# Changing a nanobody against a bacterial toxin

A tryptophan on a helix marks this site on a bacterial toxin, with arginines nearby and tyrosines on the neighbouring strands. The binder is a nanobody. All structures and binding effects here are computed; nothing is measured.

Target: MDFVEARALWLDEKRLVVPLETTSEERYIMIAQLRGKCWSAVYTYRNDRLRIISVRRSRDKERHRYEDDKR

Starting nanobody: EVQLVESGGGLVKPGGSLRLSCAASGFTVSTGILFWFRQAPGKEREFVSAIFSDGETYYADSVKGRFTISRDNAKNSLYLQMNSLRAEDTAVYYCVTDVRLDGRDGRYWGQGTLVTVSS

Modelled complex:
């Protein structure tokens, strides 16, 4: 996935957000589905603006967590 | 406490227009990502539109060219202008925000407003 498409992950109604423990700024991993594939995006906020750090295909444990999340 | 209160739903004929409003409190709308989702009877909730903090907007294909999302920072409010309404647009419409509060990112939902498009 290129960065142009990364904001589309936020459109997933069922997306799952998990905070990451970091030393200098709070970061989050979002697990979401786009076009039938599961993606993991690391992001933060700087100056109250969303900043996407990285996007990759979800690992098996992340995908299972997304699929097992109860709504 | 984040609250989102939708209004402006109602009964409208096909081809008509409605403007939905969402009054936000507990956060500043310019710092959040704001969405409209909808749920038709017997269907899963689906994405309708979004506006990001930098003003960039997104639309579901089914509503592109007919619906317009907007934000009024001074009134701390989100809007959805719905034109050329069709029976398939009948749904409960939800105002939603992703916003960071107290160092945590969260998604918050309003209670919804019903839009019925019918003869």
């Amino acid at each position: 996935m290129d960065f142009v498409e990364a904001r589309a992950l936020w459109l997933d109604e069922k997306r799952l957000v998990v905070p990451l423990e970091t030393t200098s700024e709070e970061r989050y991993i979002m697990i979401a589905q786009l076009r039938g594939k599961c993606w993991s995006a690391v992001y933060t906020y700087r100056n109250d603006r969303l900043r996407i750090i990285s996007v990759r295909r979800s690992r098996d444990k992340e995908r299972h967590r997304y699929e097992d999340d109860k709504r | 406490e984040v609250q989102l209160v939708e209004s402006g739903g109602g009964l409208v004929k096909p081809g008509g227009s409605l403007r939905l409003s969402c009054a936000a409190s507990g956060f500043t709308v310019s710092t959040g990502i704001l969405f409209w989702f909808r749920q038709a009877p017997g269907k899963e909730r689906e994405f309708v539109s979004a506006i990001f903090s930098d003003g960039e907007t997104y639309y579901a294909d089914s509503v592109k060219g007919r619906f317009t999302i907007s934000r009024d920072n001074a009134k701390n409010s989100l809007y959805l202008q719905m034109n050329s309404l069709r029976a398939e647009d009948t749904a409960v419409y939800y105002c939603v925000t992703d916003v960071r509060l107290d160092g945590r990112d969260g998604r918050y939902w309003g209670q919804g407003t019903l839009v019925t498009v019918s003869s």

Numbering runs sequentially along each chain, and residues are the nanobody's unless labelled as the target's. Each mutant is built on the best design so far, the incumbent, and replaces it only by ranking higher.

## Phe52 to Ser, Arg100 to Val, Gly103 to His

Which binds more strongly, the start or a mutant with serine in place of Phe52, valine in place of Arg100 and histidine in place of Gly103?

The start, by prediction. In CDR2, Phe52 lies against target Arg7 and Leu50. In CDR3, Arg100 pairs with target Glu26, and Gly103's backbone hydrogen-bonds to target Tyr28. The mutant cannot be placed reliably, and no single change can be blamed.

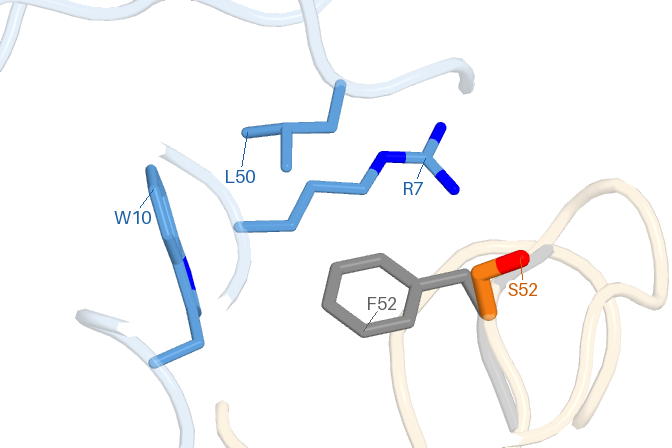
Serine in place of Phe52, overlaid on the earlier pose, with the old side chain gray, the new orange, and target Arg7, Trp10 and Leu50 blue. In every panel, a dashed line is a polar contact in that particular model; the discussion ignores those that don't recur across predictions.

## Phe35 to Glu

Should glutamate in place of Phe35 improve binding?

No, expect a steep decline. This CDR1 ring rests on target Trp10. The new pose is uncertain, but a charge probably suits that nonpolar contact poorly.

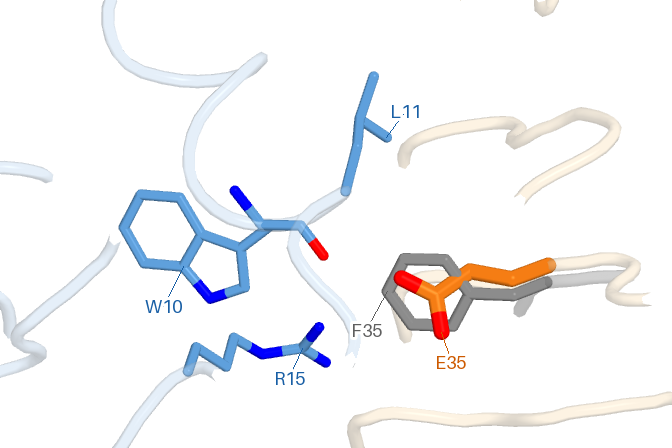
Glutamate in place of Phe35, with target Trp10, Leu11 and Arg15.

## Tyr58 to Ile

Which way does binding move with isoleucine in place of Tyr58?

Sharply downward, the model predicts, with no dependable pose. Tyr58 in CDR2 covers target Arg7 and Leu11, which a shorter, branched side chain may fail to reach.

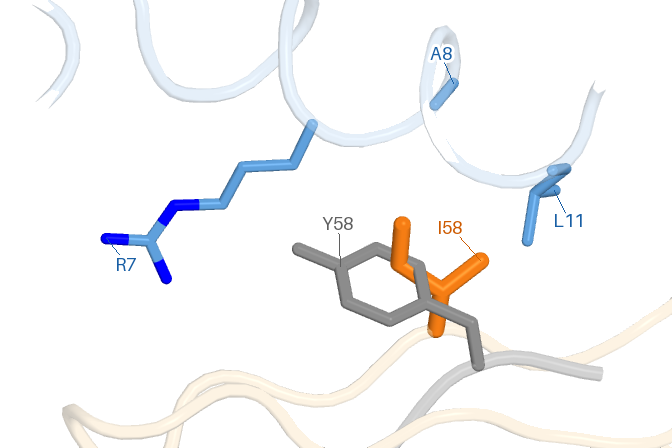
Isoleucine in place of Tyr58, with target Arg7, Ala8 and Leu11.

## Asp98 to Ile

How does isoleucine in place of Asp98 rank against the incumbent?

Its predicted binding is far weaker. Asp98 in CDR3 forms a salt bridge with target Arg15. The mutant's placement is unclear, but isoleucine cannot supply that charge.

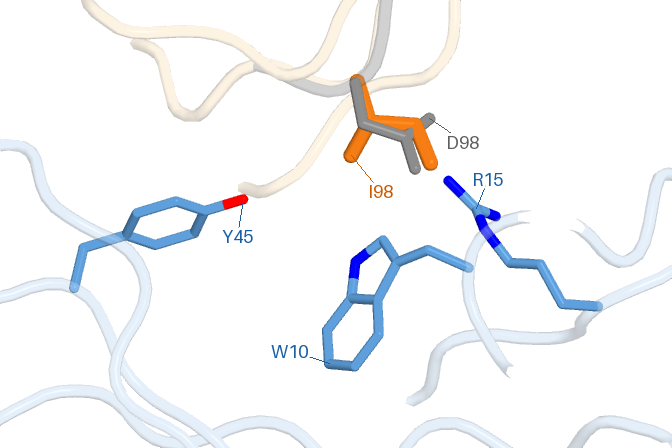
Isoleucine in place of Asp98, overlaid on the earlier pose, with target Trp10, Arg15 and Tyr45.

## Tyr58 to Arg

Should we expect a gain from arginine in place of Tyr58?

Yes, improvement is expected, and this becomes the incumbent. Arginine keeps the contact with target Leu11 and trades packing against target Arg7 for a hydrogen bond to target Val4's backbone. Its reach and polar tip may explain the gain, although Phe52 leaves target Leu50 and Asp105 loses a backbone bond to target Tyr28.

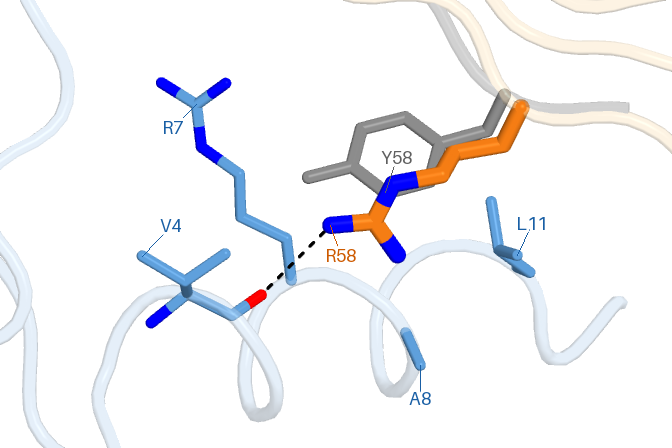
Arginine in place of Tyr58, with target Val4, Arg7, Ala8 and Leu11.

## Leu101 to Ile

Where does binding go with isoleucine in place of Leu101?

The prediction stays about flat, so leucine remains. Neither side chain makes lasting contact with the target from this CDR3 position.

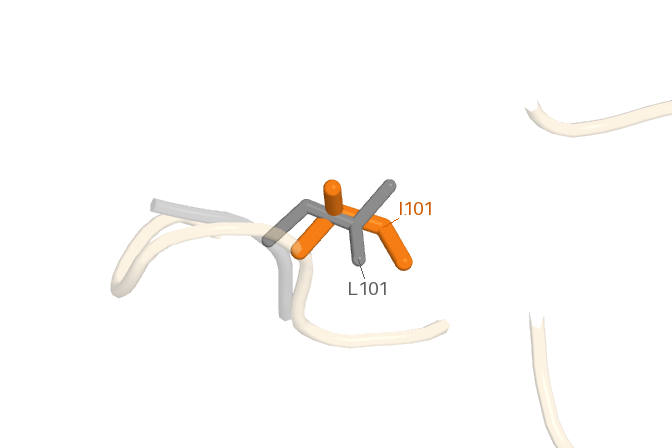
Isoleucine in place of Leu101, with no target residue near enough to draw.

## Arg107 to Ser

Which binds better, the incumbent or a mutant with serine in place of Arg107?

The incumbent, by a wide computed margin. Arg107 in CDR3 hydrogen-bonds to the backbone of target Trp10, Asp12 and Glu13, and leans on target Arg15 despite their like charges. The mutant's pose is unresolved, but serine is probably too short to do the same.

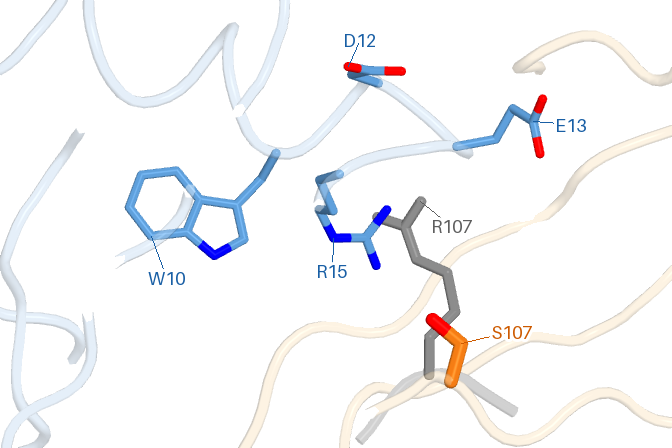
Serine in place of Arg107, with target Trp10, Asp12, Glu13 and Arg15.

## Glu56 to Asp

Should aspartate in place of Glu56 help?

No, expect no meaningful difference, and glutamate stays. Both acids form a salt bridge from CDR2 to target Arg7, suggesting that charge matters more here than length.

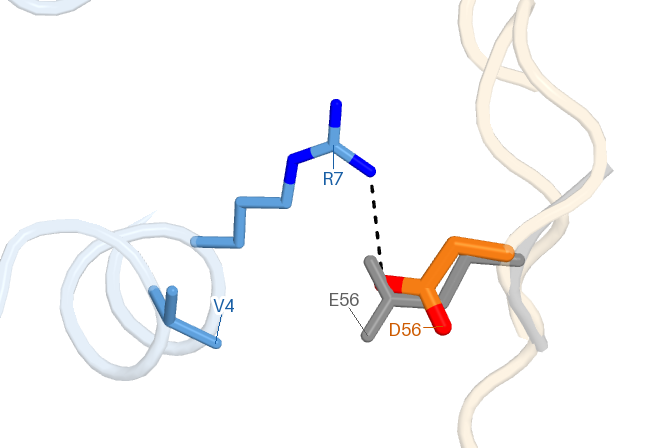
Aspartate in place of Glu56, with target Val4 and Arg7.

## Phe35 to Trp

Which direction does binding take with tryptophan in place of Phe35?

Steeply downward in the prediction, without a trustworthy pose. The incumbent's Phe35 fits against target Trp10 and Leu11, and a larger ring may crowd them.

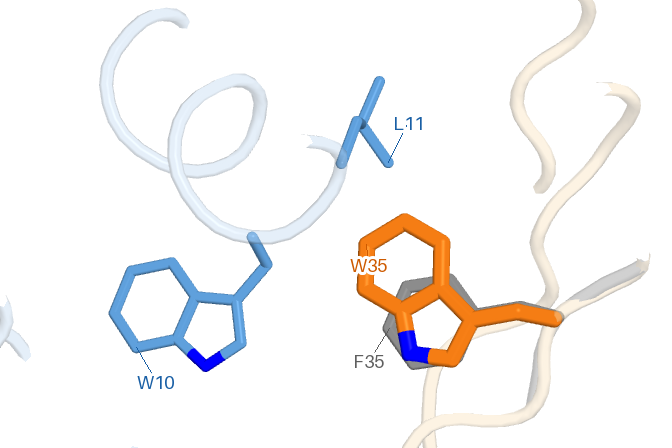
Tryptophan in place of Phe35, overlaid on the earlier pose, with target Trp10 and Leu11.

## Glu56 to Ser, Arg58 to Tyr, Leu101 to Val

How does a mutant with serine in place of Glu56, tyrosine in place of Arg58 and valine in place of Leu101 rank?

The incumbent is predicted to bind more strongly. Ser56 offers target Arg7 a hydrogen bond instead of a salt bridge, and Tyr58 touches target Leu11 but lacks the bond to target Val4. Val101 makes no steady contact, and Gly103 loses its bond to target Tyr28. Any of these losses could contribute.

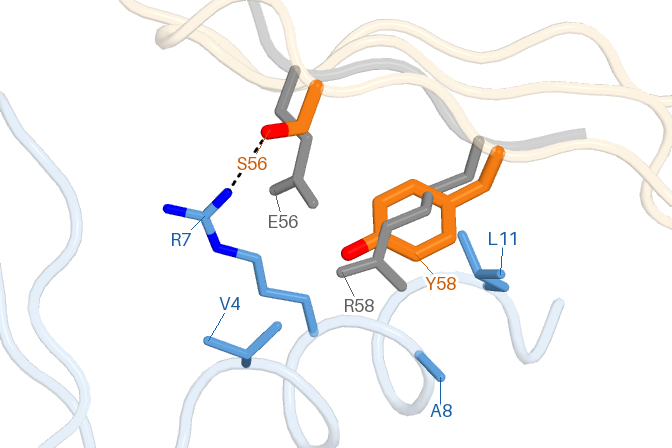
Tyrosine in place of Arg58 and serine in place of Glu56, with target Val4, Arg7, Ala8 and Leu11.

## Arg100 to Lys

With lysine in place of Arg100, should the binder improve?

Yes, a gain is predicted, and lysine is carried forward. Like arginine, it pairs with target Glu26 and lies against target Tyr45, so its own contacts do not explain the result. Elsewhere, Thr31 meets target Asp48 and Phe52 regains target Leu50, while Phe35 leaves target Leu11.

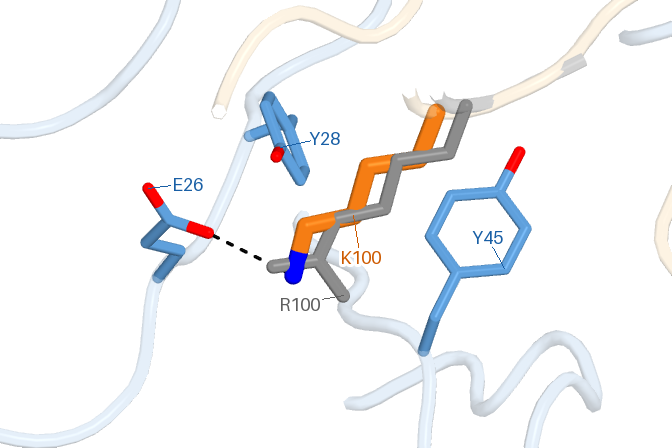
Lysine in place of Arg100, with target Glu26, Tyr28 and Tyr45.

## Glu56 to Asp, Val99 to Gly, Gly103 to Ser

Which way does binding move with aspartate in place of Glu56, glycine in place of Val99 and serine in place of Gly103?

Downward, as modelled. Asp56 keeps the bridge to target Arg7, and position 99 has no steady contact either way. Ser103 lacks the backbone bond to target Tyr28. Asp105 loses contacts with target Tyr28 and Tyr43 while gaining a backbone bond to target Arg15, and Phe35 leaves target Trp10. The CDR3 changes may reshape the loop.

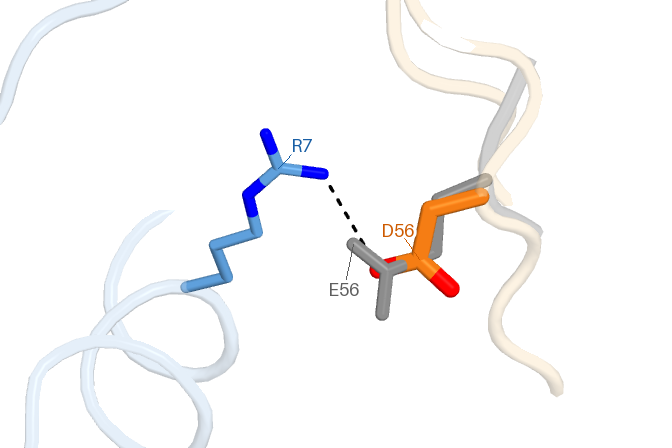
Aspartate in place of Glu56, with target Arg7.

## Asp98 to Gln

Which is stronger, the incumbent or a mutant with glutamine in place of Asp98?

The prediction favors the incumbent. Glutamine hydrogen-bonds to target Tyr43 and Tyr45, which apparently does not repay the lost salt bridge to target Arg15. Phe35 and Phe52 also lose their hold on target Trp10.

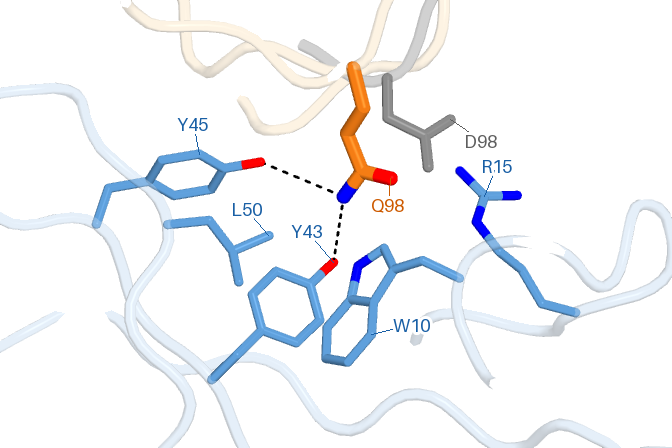
Glutamine in place of Asp98, with target Trp10, Arg15, Tyr43 and Tyr45.

## Thr28 to Pro, Lys100 to Val, Arg104 to Ile

Should proline in place of Thr28, valine in place of Lys100 and isoleucine in place of Arg104 improve binding?

Yes, improvement is expected, and all three enter the incumbent. Val100 gives up the bridge to target Glu26 but nestles against target Tyr28 as well as Tyr45. Position 28 in CDR1 has no steady contact, and position 104 only grazes target Tyr28, before and after. Ile33 now touches target Tyr45, and Asp54 target Arg49. Better packing is a plausible cause, though no change is isolated.

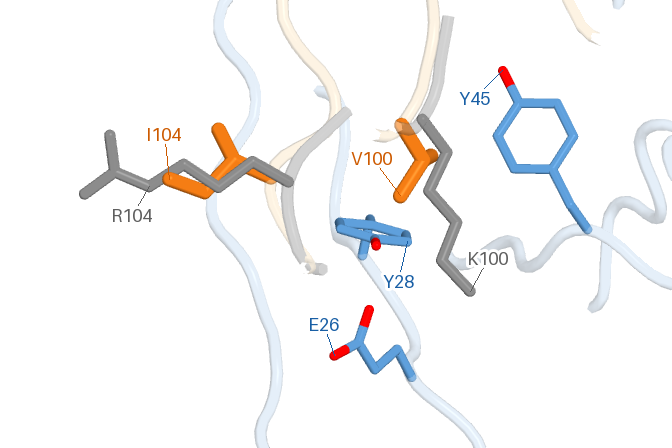
Valine in place of Lys100 and isoleucine in place of Arg104, with target Glu26, Tyr28 and Tyr45.

## Gly103 to Ser

Where does binding go with serine in place of Gly103 alone?

Far downward by prediction, with no reliable pose. Glycine's backbone bond to target Tyr28 may need a loop shape that a side chain hinders, which would also fit the earlier histidine and serine mutants.

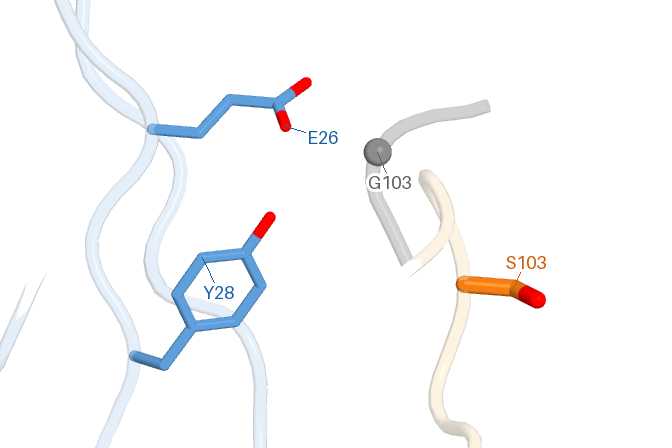
Serine in place of Gly103, overlaid on the earlier pose, with target Glu26 and Tyr28.

## Arg107 to Lys

How does lysine in place of Arg107 compare with the incumbent?

Its computed binding is much weaker and its pose uncertain. Lysine keeps the charge, but probably cannot replace arginine's flat, forked tip in bonding to the backbone of target Trp10 and Asp12.

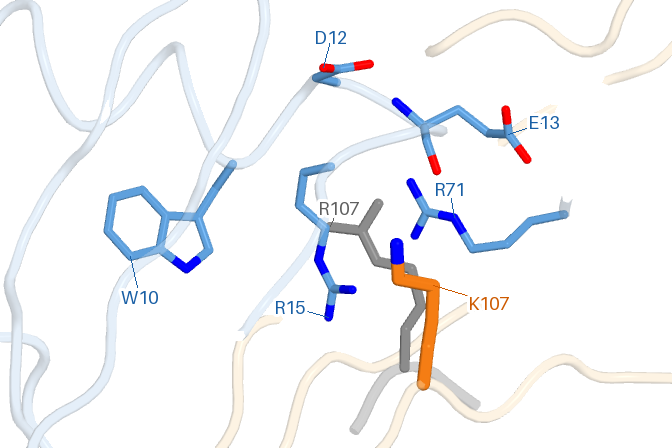
Lysine in place of Arg107, overlaid on the earlier pose, with target Trp10, Asp12, Glu13 and Arg15.

## Ser30 to Arg, Thr31 to Ile, Asp54 to Asn

Should arginine in place of Ser30, isoleucine in place of Thr31 and asparagine in place of Asp54 help?

No, expect a large decline. In CDR1, Ser30 brushes target Asp48 and Thr31 rests against it. In CDR2, Asp54 pairs with target Arg7 and touches target Arg49. Losing an acid beside these arginines may hurt, but combined changes and an unsettled pose leave the cause open.

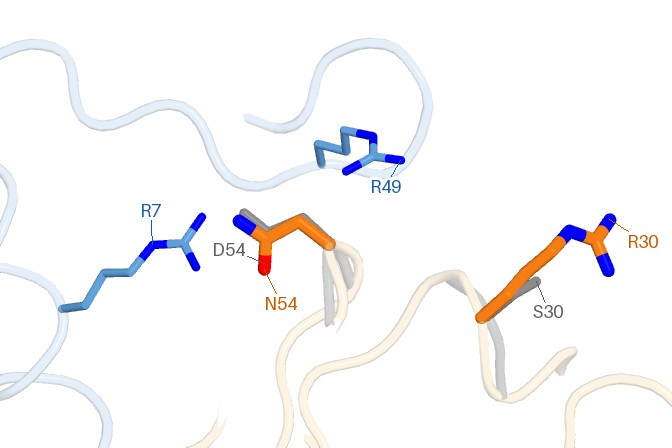
Asparagine in place of Asp54 and arginine in place of Ser30, overlaid on the earlier pose, with target Arg7 and Arg49.

## Pro28, Arg58, Val100 and Ile104 together

The best design carries these four changes and is predicted to bind far better than the start, with a confidently modelled interface.

Final nanobody: EVQLVESGGGLVKPGGSLRLSCAASGFPVSTGILFWFRQAPGKEREFVSAIFSDGETRYADSVKGRFTISRDNAKNSLYLQMNSLRAEDTAVYYCVTDVVLDGIDGRYWGQGTLVTVSS

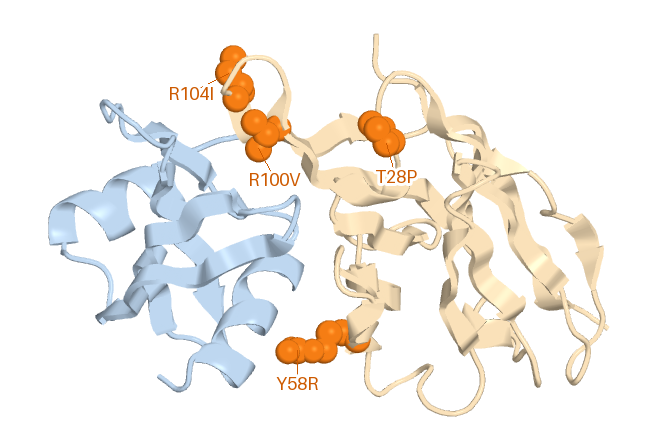
The final complex, target pale blue and binder pale orange, with side chains that differ from the start as orange spheres.

What does this target want from a binder?

Along the target's helix, the predictions favor Phe35 and Phe52 against target Trp10, acids at 54 and 56 beside target Arg7, and Arg58 reaching target Val4's backbone. Framework residues Phe37, Phe47 and Trp109 add packing but go untested.

In CDR3, they favor Asp98 opposite target Arg15, Arg107 bonding to the target's backbone, and Gly103 and Asp105 facing the target's tyrosines. At 100, lysine outranks arginine, and valine does better still in the company of Pro28 and Ile104.

They argue against an acid or a larger ring at 35, isoleucine at 58, losing the charge at 98, adding a side chain at 103, and replacing Arg107, even with lysine.